# Mutating a minibinder against YloU

The target is YloU, an alkaline shock family protein from Actinomycetes.

Target sequence: MTSAATELAGVTARPEATELPGATTIDERVVRRIAARAATEVAGVEPDVRVRAEVVGTGATLHVRLPVRYPSPVARVTDACRAHLIARTEALTGLTVPRVDIEVSAMVPEPPERRVR

Starting binder: MSKEEKEEIKKALKDFFKKQGINYKLSKIEDDYVVYRGTEEEIDLLARKFVNDYRIRINKDGDFYLLYIRPKKQ

Computed backbone of the complex, before any changes:
Amino acid sequence: MTSAATELAGVTARPEATELPGATTIDERVVRRIAARAATEVAGVEPDVRVRAEVVGTGATLHVRLPVRYPSPVARVTDACRAHLIARTEALTGLTVPRVDIEVSAMVPEPPERRVR
Amino acid sequence: MSKEEKEEIKKALKDFFKKQGINYKLSKIEDDYVVYRGTEEEIDLLARKFVNDYRIRINKDGDFYLLYIRPKKQ
Repeated sequence: MTSAATELAGVTARPEATELPGATTIDERVVRRIAARAATEVAGVEPDVRVRAEVVGTGATLHVRLPVRYPSPVARVTDACRAHLIARTEALTGLTVPRVDIEVSAMVPEPPERRVR
Repeated sequence: MSKEEKEEIKKALKDFFKKQGINYKLSKIEDDYVVYRGTEEEIDLLARKFVNDYRIRINKDGDFYLLYIRPKKQ
């Protein structure tokens, strides 16, 4: 499938990608963006999440580097992240996500946050 | 991962548990990781201790968690 060529500049992400007919190939970059976004939605996760996705057939394996906010309970945060990533990625791509490997890349102290615009 | 790196990680685990007064529990050594199976509290403590010096991965195993540890050098 060559639809990911140089013509991507004018293409908007379609909200209906989850209604894919048959064995449609999903771009690994799309899976990465979905998973990275989903990870930032989890309480205790810092924004600098990095994801690598490997799509084989109808399955996707996710490898996540997850910065966790200190003093959040890291085991619970990784467990919540795994569940959320599976649910969101499967819902939006139609792929099965049989494996999510979560590496904790840092435990980042929460800085004082007093400024709101 | 080299045998020396595996032994370093094993020693760090033993030293950590000795200082905490916790009985050392069985850990596995795989080709690329030292693996410790423990409770949520044990994993939280170990992760805080090891995250700056090692690459760590966490997975759930029933009522326990698995902590995979390898050197940051890749």

All structures here are modeled, so every effect on binding is a prediction, not a measurement.

## R57I and K60Q

On the binder's third strand, R57 and K60 form salt bridges with target D101 and D79, respectively. Are R57I and K60Q likely to reinforce the interaction?

No, it is predicted to hold steady, and the starting design remains the baseline. Both bridges disappear, but binder I57 still touches target E103, and binder Y65 gains a possibly compensating hydrogen bond to D79.

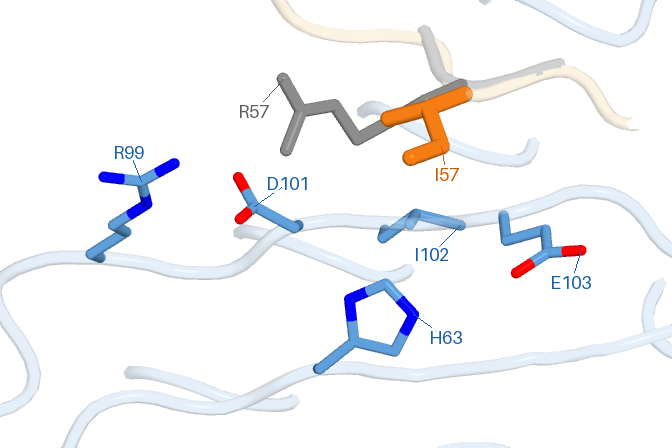
R57I near target D101 and E103, with the old side chain gray, the new one orange and target residues blue. Each close-up shows one of several predicted models, with close polar atoms joined by dashes; a bond that most other predictions lack is treated as absent in the text.

## R55Y and N59S

On that strand, R55 pairs with target E103 and N59 hydrogen-bonds to target R82. Do R55Y and N59S make a worse binder than the baseline?

Yes, predicted binding weakens. The tyrosine lies against target R65, E103 and S105, while the serine only grazes R82. Binder I58 loses its backbone hydrogen bond with target I102, suggesting a loosened strand pairing.

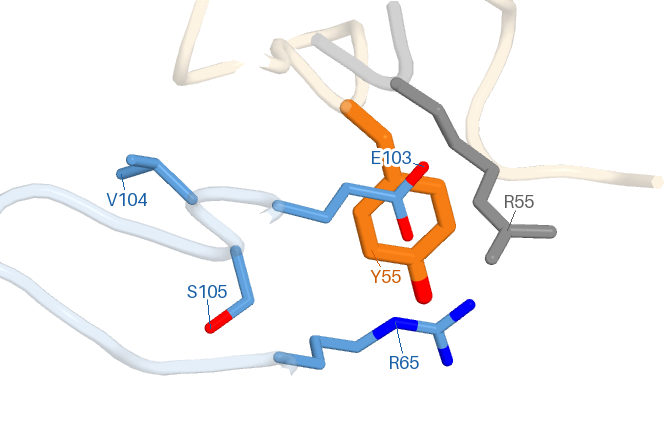
R55Y beside target R65, E103 and S105.

## I58T and Y65T

Binder I58 rests against target V74 and T78, while binder Y65, on the fourth strand, covers target A75. With I58T and Y65T, would the complex be more or less stable?

About equally stable, by prediction. Binder T65 still reaches A75, and T58 keeps its backbone bonds while adding a hydrogen bond to target T78, perhaps offsetting the lost V74 contact.

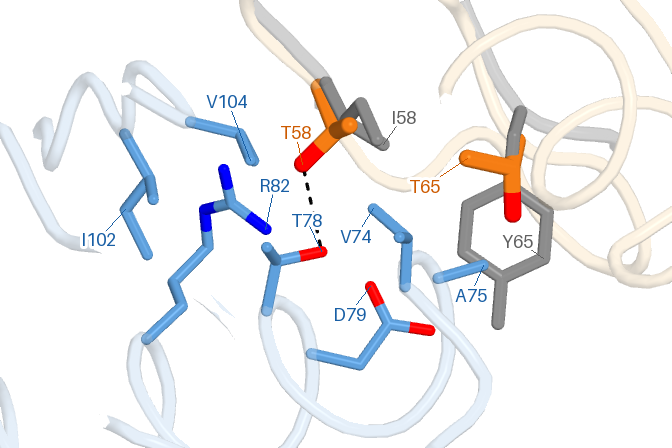
I58T and Y65T near target V74, A75 and T78.

## A47R, R48W and I58V

On the binder's second helix, A47 skims target V74 and M107, and R48 meets target Y70 and M107. Binder I58 contacts target V74 and T78. Would A47R, R48W and I58V impair recognition?

Yes, the predicted loss is large. No reliable bound arrangement emerges, so contacts cannot tell us why.

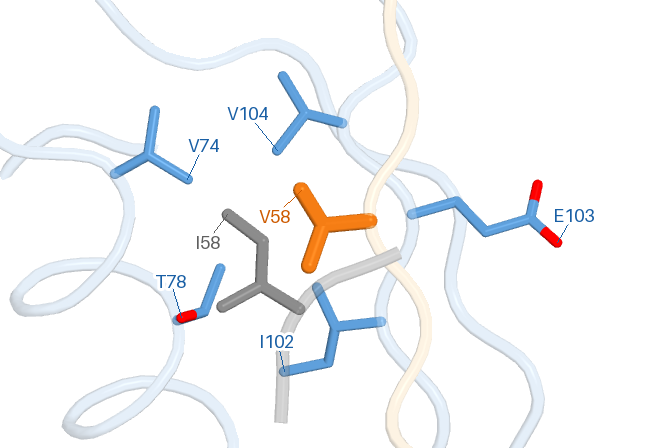
I58V with target V74, T78 and I102.

## E40W, D44V and A47V

Along that helix, E40 pairs with target R76, D44 hydrogen-bonds to the backbone of target V74 and A75, and A47 makes only glancing contact. Are E40W, D44V and A47V likely to strengthen the interaction?

No, it is predicted to be severely undermined, leaving the binder's placement uncertain. Losing both polar anchors is one possible cause.

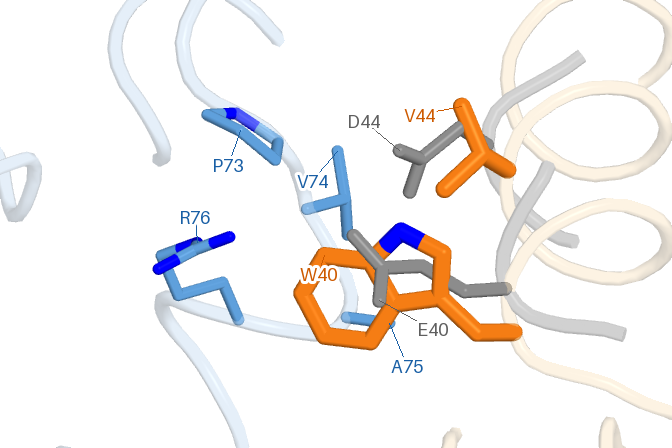
E40W and D44V with target V74, A75 and R76.

## K60R and P71A

Binder K60 bridges to target D79, while P71, in a binder loop, has no lasting target contact. Is the binder worse after K60R and P71A?

No, it is predicted to bind better, and this variant becomes the baseline. R60 keeps the bridge and also packs against D79, and binder I43 now meets target A75. Arginine's broad charged tip may suit this spot, though P71A could also contribute.

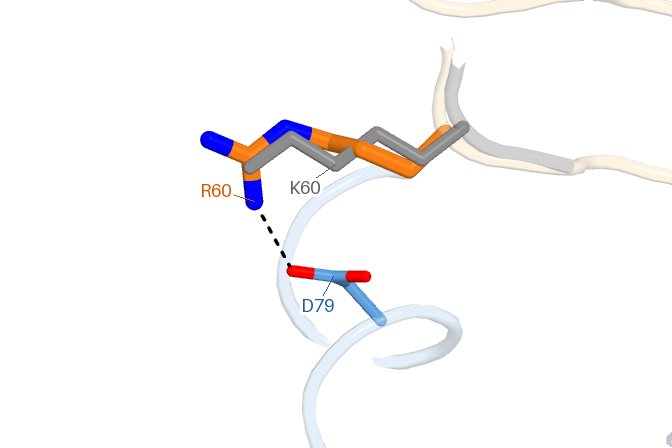
K60R beside target D79.

## K6V, K49E and Y65F

K6 and K49, on the binder's first and second helices, have no consistent target partners. Binder Y65 now touches target A75 and D79. Would K6V, K49E and Y65F make the complex more or less stable?

More stable, in the model, and all three join the baseline. F65 keeps both contacts, suggesting the hydroxyl is dispensable, but the contacts do not explain the gain.

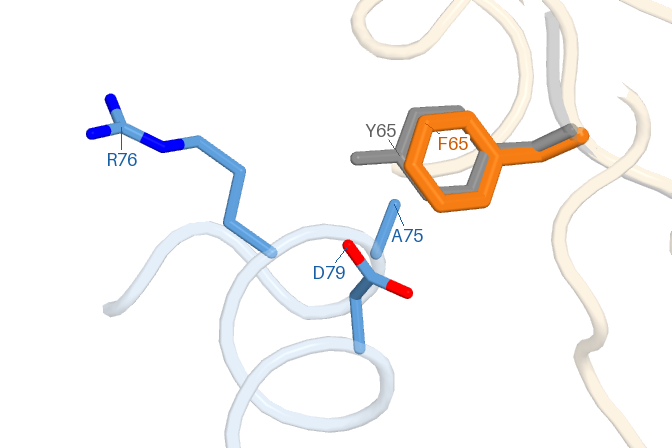
Y65F near target A75 and D79.

## D44N, I56L and N59T

Binder D44 holds the backbone of target V74 and A75. On the third strand, I56 touches target V104 and N59 bonds to target R82. Is it true that D44N, I56L and N59T would impair recognition?

No, predicted recognition stays steady, and the baseline stands. Side-chain contacts with V104 and R82 fade, but binder N44 and L56 preserve the hydrogen bonds to the target's backbone, which may matter more.

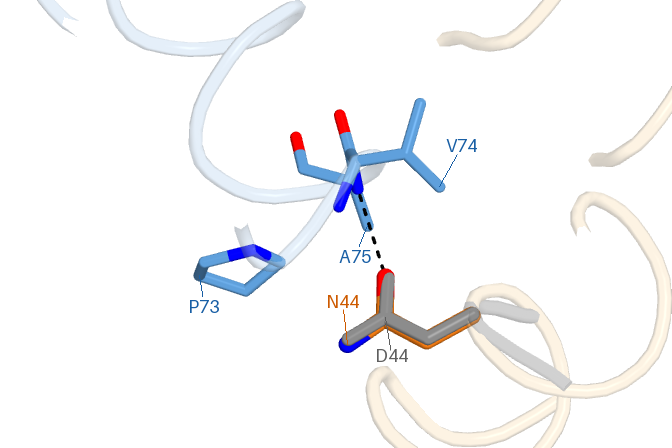
D44N near target V74 and A75, with the old binder laid onto the new pose.

## R55E, I58P and R60T

Binder R55 and R60 pair with target E103 and D79, while the backbone of binder I58 bonds to target I102 and R82. Should we expect R55E, I58P and R60T to reinforce the interaction?

No, computed binding is far worse, with no dependable pose. Plausibly, glutamate repels E103, threonine forfeits a salt bridge, and proline, lacking an amide hydrogen, disrupts strand pairing.

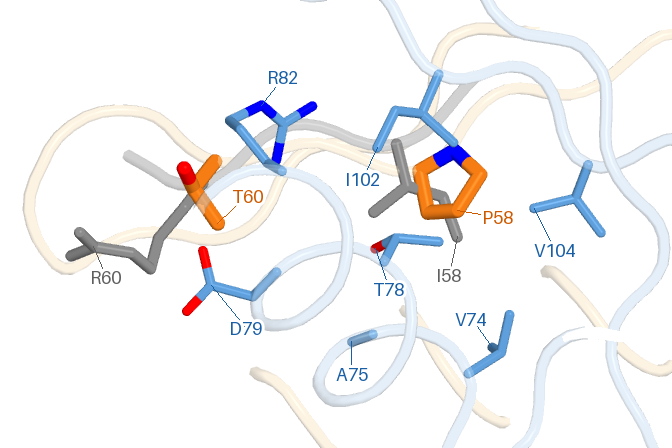
I58P and R60T near target D79, R82 and I102, with the variant laid onto the earlier design's pose.

## E40H and R60M

Binder E40 and R60 form salt bridges with R76 and D79 on the target's helix. Do E40H and R60M leave a poorer binder?

Yes, expected binding is weaker. Both replacements touch the same partners without the bridges, and binder F65 slips off D79. Packing alone apparently cannot replace these two charge pairs.

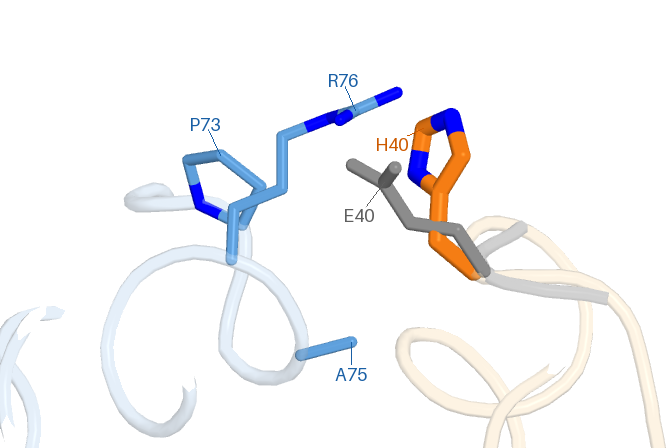
E40H beside target R76.

## D44N and I56L

Binder D44 bonds to target V74 and A75, and binder I56 leans on target V104. Would D44N and I56L, this time keeping N59, raise or lower the complex's stability?

Neither, according to the prediction. Leucine loses the V104 packing, but both positions keep their hydrogen bonds, suggesting position 44 can work without a charge.

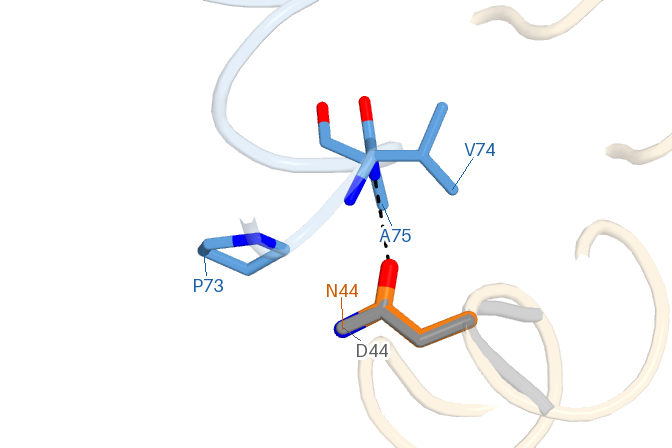
D44N with target P73, V74 and A75.

## I56L and R70K

Binder I56 contacts target V104, whereas R70, on the binder's fourth strand, has no regular partner. Would I56L and R70K impair recognition?

No, modeled recognition is about the same. The lysine stays unengaged and the leucine again keeps only the backbone bond to V104, which seems sufficient here.

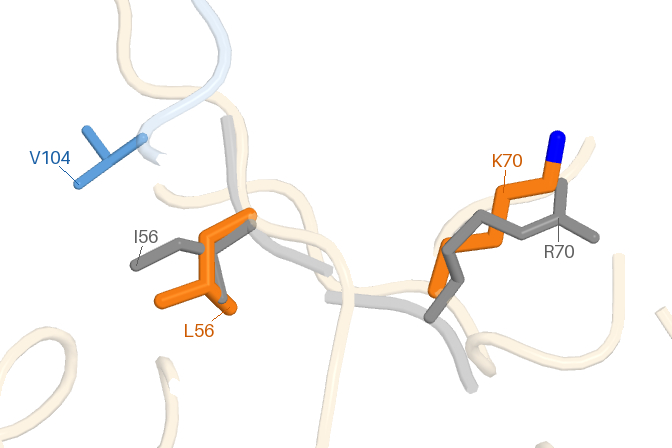
I56L and R70K with target V104.

## I56R and I58L

Binder I56 and I58 present hydrophobic side chains to target V104, V74 and T78. Is the interaction likely to be reinforced by I56R and I58L?

No, it is predicted to suffer badly. The backbone bonds survive, but binder V51 loses target V104 and A106, and binder R48 loses target M107. A long, charged arginine may unsettle this hydrophobic patch, although its effect cannot be separated from the leucine's.

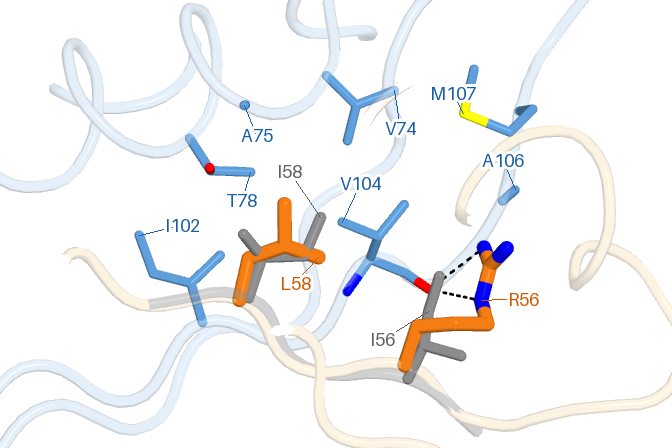
I56R and I58L near target V74, T78 and V104.

## A47L, I56A and F65Q

Binder A47 brushes target V74 and M107, I56 meets target V104, and F65 covers target A75 and D79. Is the binder worse with A47L, I56A and F65Q?

Yes, predicted affinity falls. Leucine reaches V74 and V104, but alanine loses the V104 packing, glutamine leaves D79, and binder E40 separates from target R76. Those losses probably outweigh the added packing.

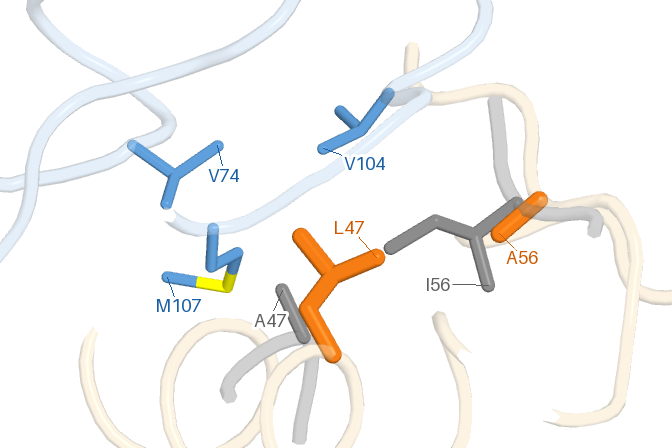
I56A and A47L near target V74, V104 and M107.

## A47V and D53R

On the binder's second helix, A47 hardly reaches target V74 and M107, and D53 has no persistent contact. With A47V and D53R, would the complex be more or less stable?

About equally stable, in the model. Valine settles against both target residues, but binder R48 loses M107 and binder I56 stops packing against target V104. Contact seems merely redistributed.

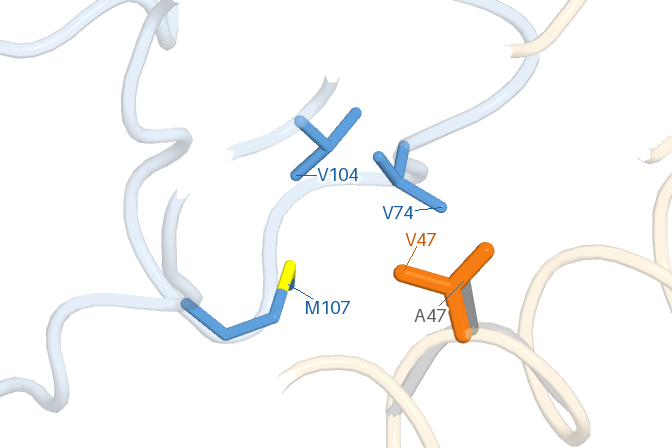
A47V beside target V74 and M107.

## R48A, V51P and F65R

Binder R48 and V51 together cover target Y70, V104, A106 and M107, while binder F65 touches target A75 and D79. Is it true that R48A, V51P and F65R would impair recognition?

Yes, predicted recognition drops sharply. The new arginine bridges to D79, but the alanine and proline all but abandon their patch. Proline may also distort the helix.

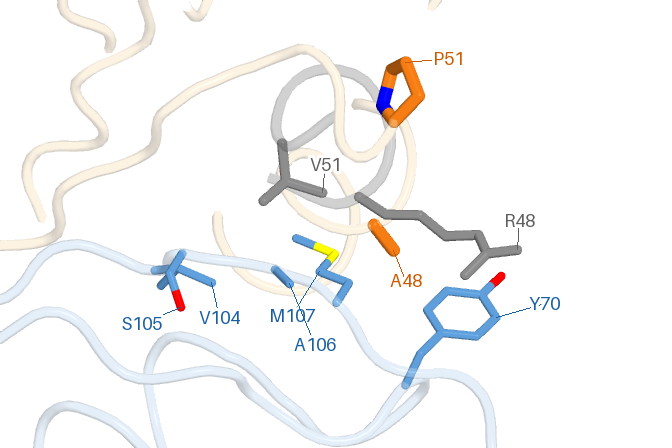
R48A and V51P near target Y70, A106 and M107.

## R48L, V51Y and F65H

Again, binder R48 starts against target Y70 and M107, V51 against target V104, A106 and M107, and F65 against target A75 and D79. Are R48L, V51Y and F65H likely to strengthen the interaction?

No, little change is predicted. Leucine retains Y70 and M107, tyrosine retains A106 and M107, and histidine adds a hydrogen bond to D79. Covering these surfaces seems more important than exact residue identity.

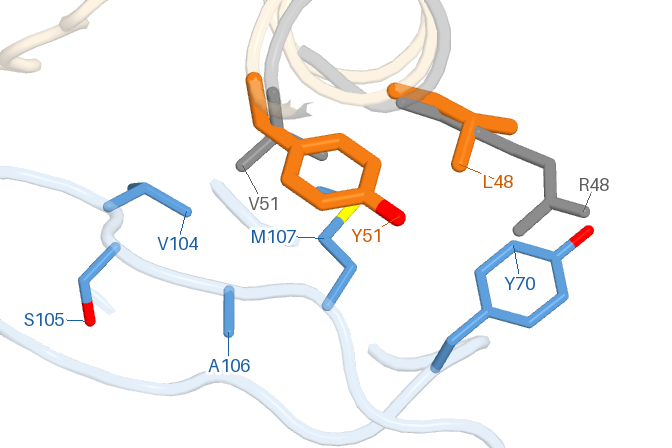
V51Y and R48L near target Y70, A106 and M107.

## V51M, I58M and R60Y

Binder V51 sits against target V104, A106 and M107, I58 touches target V74 and T78, and R60 pairs with target D79. Do V51M, I58M and R60Y make a worse binder?

Yes, computed binding weakens. The methionines touch more of the target, but tyrosine meets D79 without a salt bridge. The missing charge, or the cost of ordering flexible methionines, may be responsible.

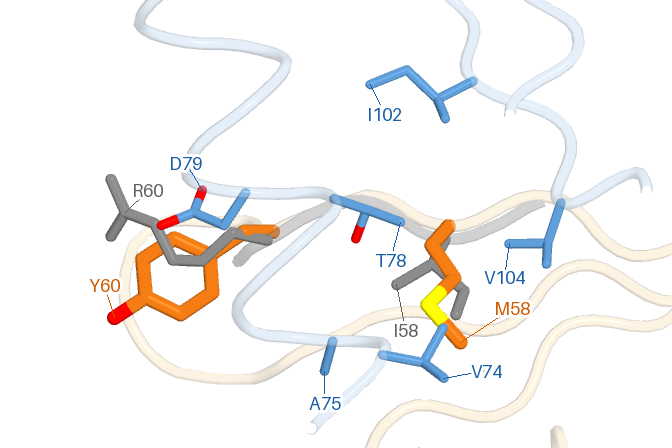
I58M and R60Y near target V74, T78 and D79, with the old binder laid onto the new pose.

## What YloU wants from a binder

The best design carries K6V, K49E, K60R, Y65F and P71A, and is predicted to bind far better than the start.

Final binder: MSKEEVEEIKKALKDFFKKQGINYKLSKIEDDYVVYRGTEEEIDLLAREFVNDYRIRINRDGDFFLLYIRAKKQ

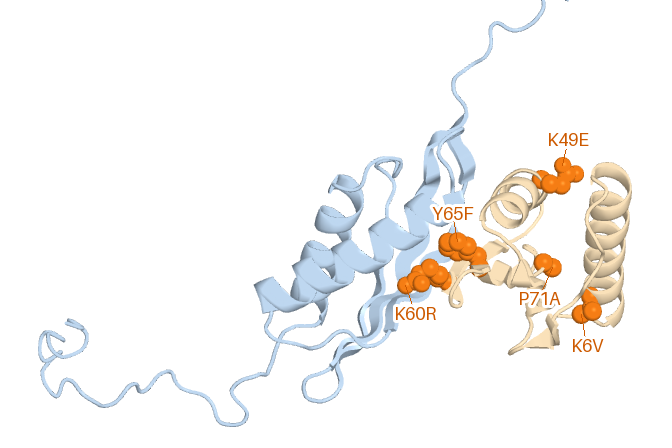
The final complex, with the target pale blue, the binder pale orange and side chains that differ from the start as orange spheres.

The predictions favor a binder strand whose backbone pairs with target V104 and I102 through positions 56 and 58. Isoleucine suits both, with leucine tolerated at 56 and threonine at 58. Alongside it, binder positions 48 and 51 favor side chains that cover target Y70, A106 and M107.

Facing the target's helix, the preferred binder has glutamate at 40 for target R76, aspartate or asparagine at 44 for the backbone of target V74 and A75, and arginine at 60 for target D79. Phenylalanine fits at 65, though that position is forgiving.

Because every variant combines mutations, the warnings apply to combinations. The predictions argue against those that put proline in the contacting helix or strand, add arginine at 47 or 56 beside the hydrophobic patch, strip the polar groups from 40 and 44, or remove the salt bridges at 40 and 60 together.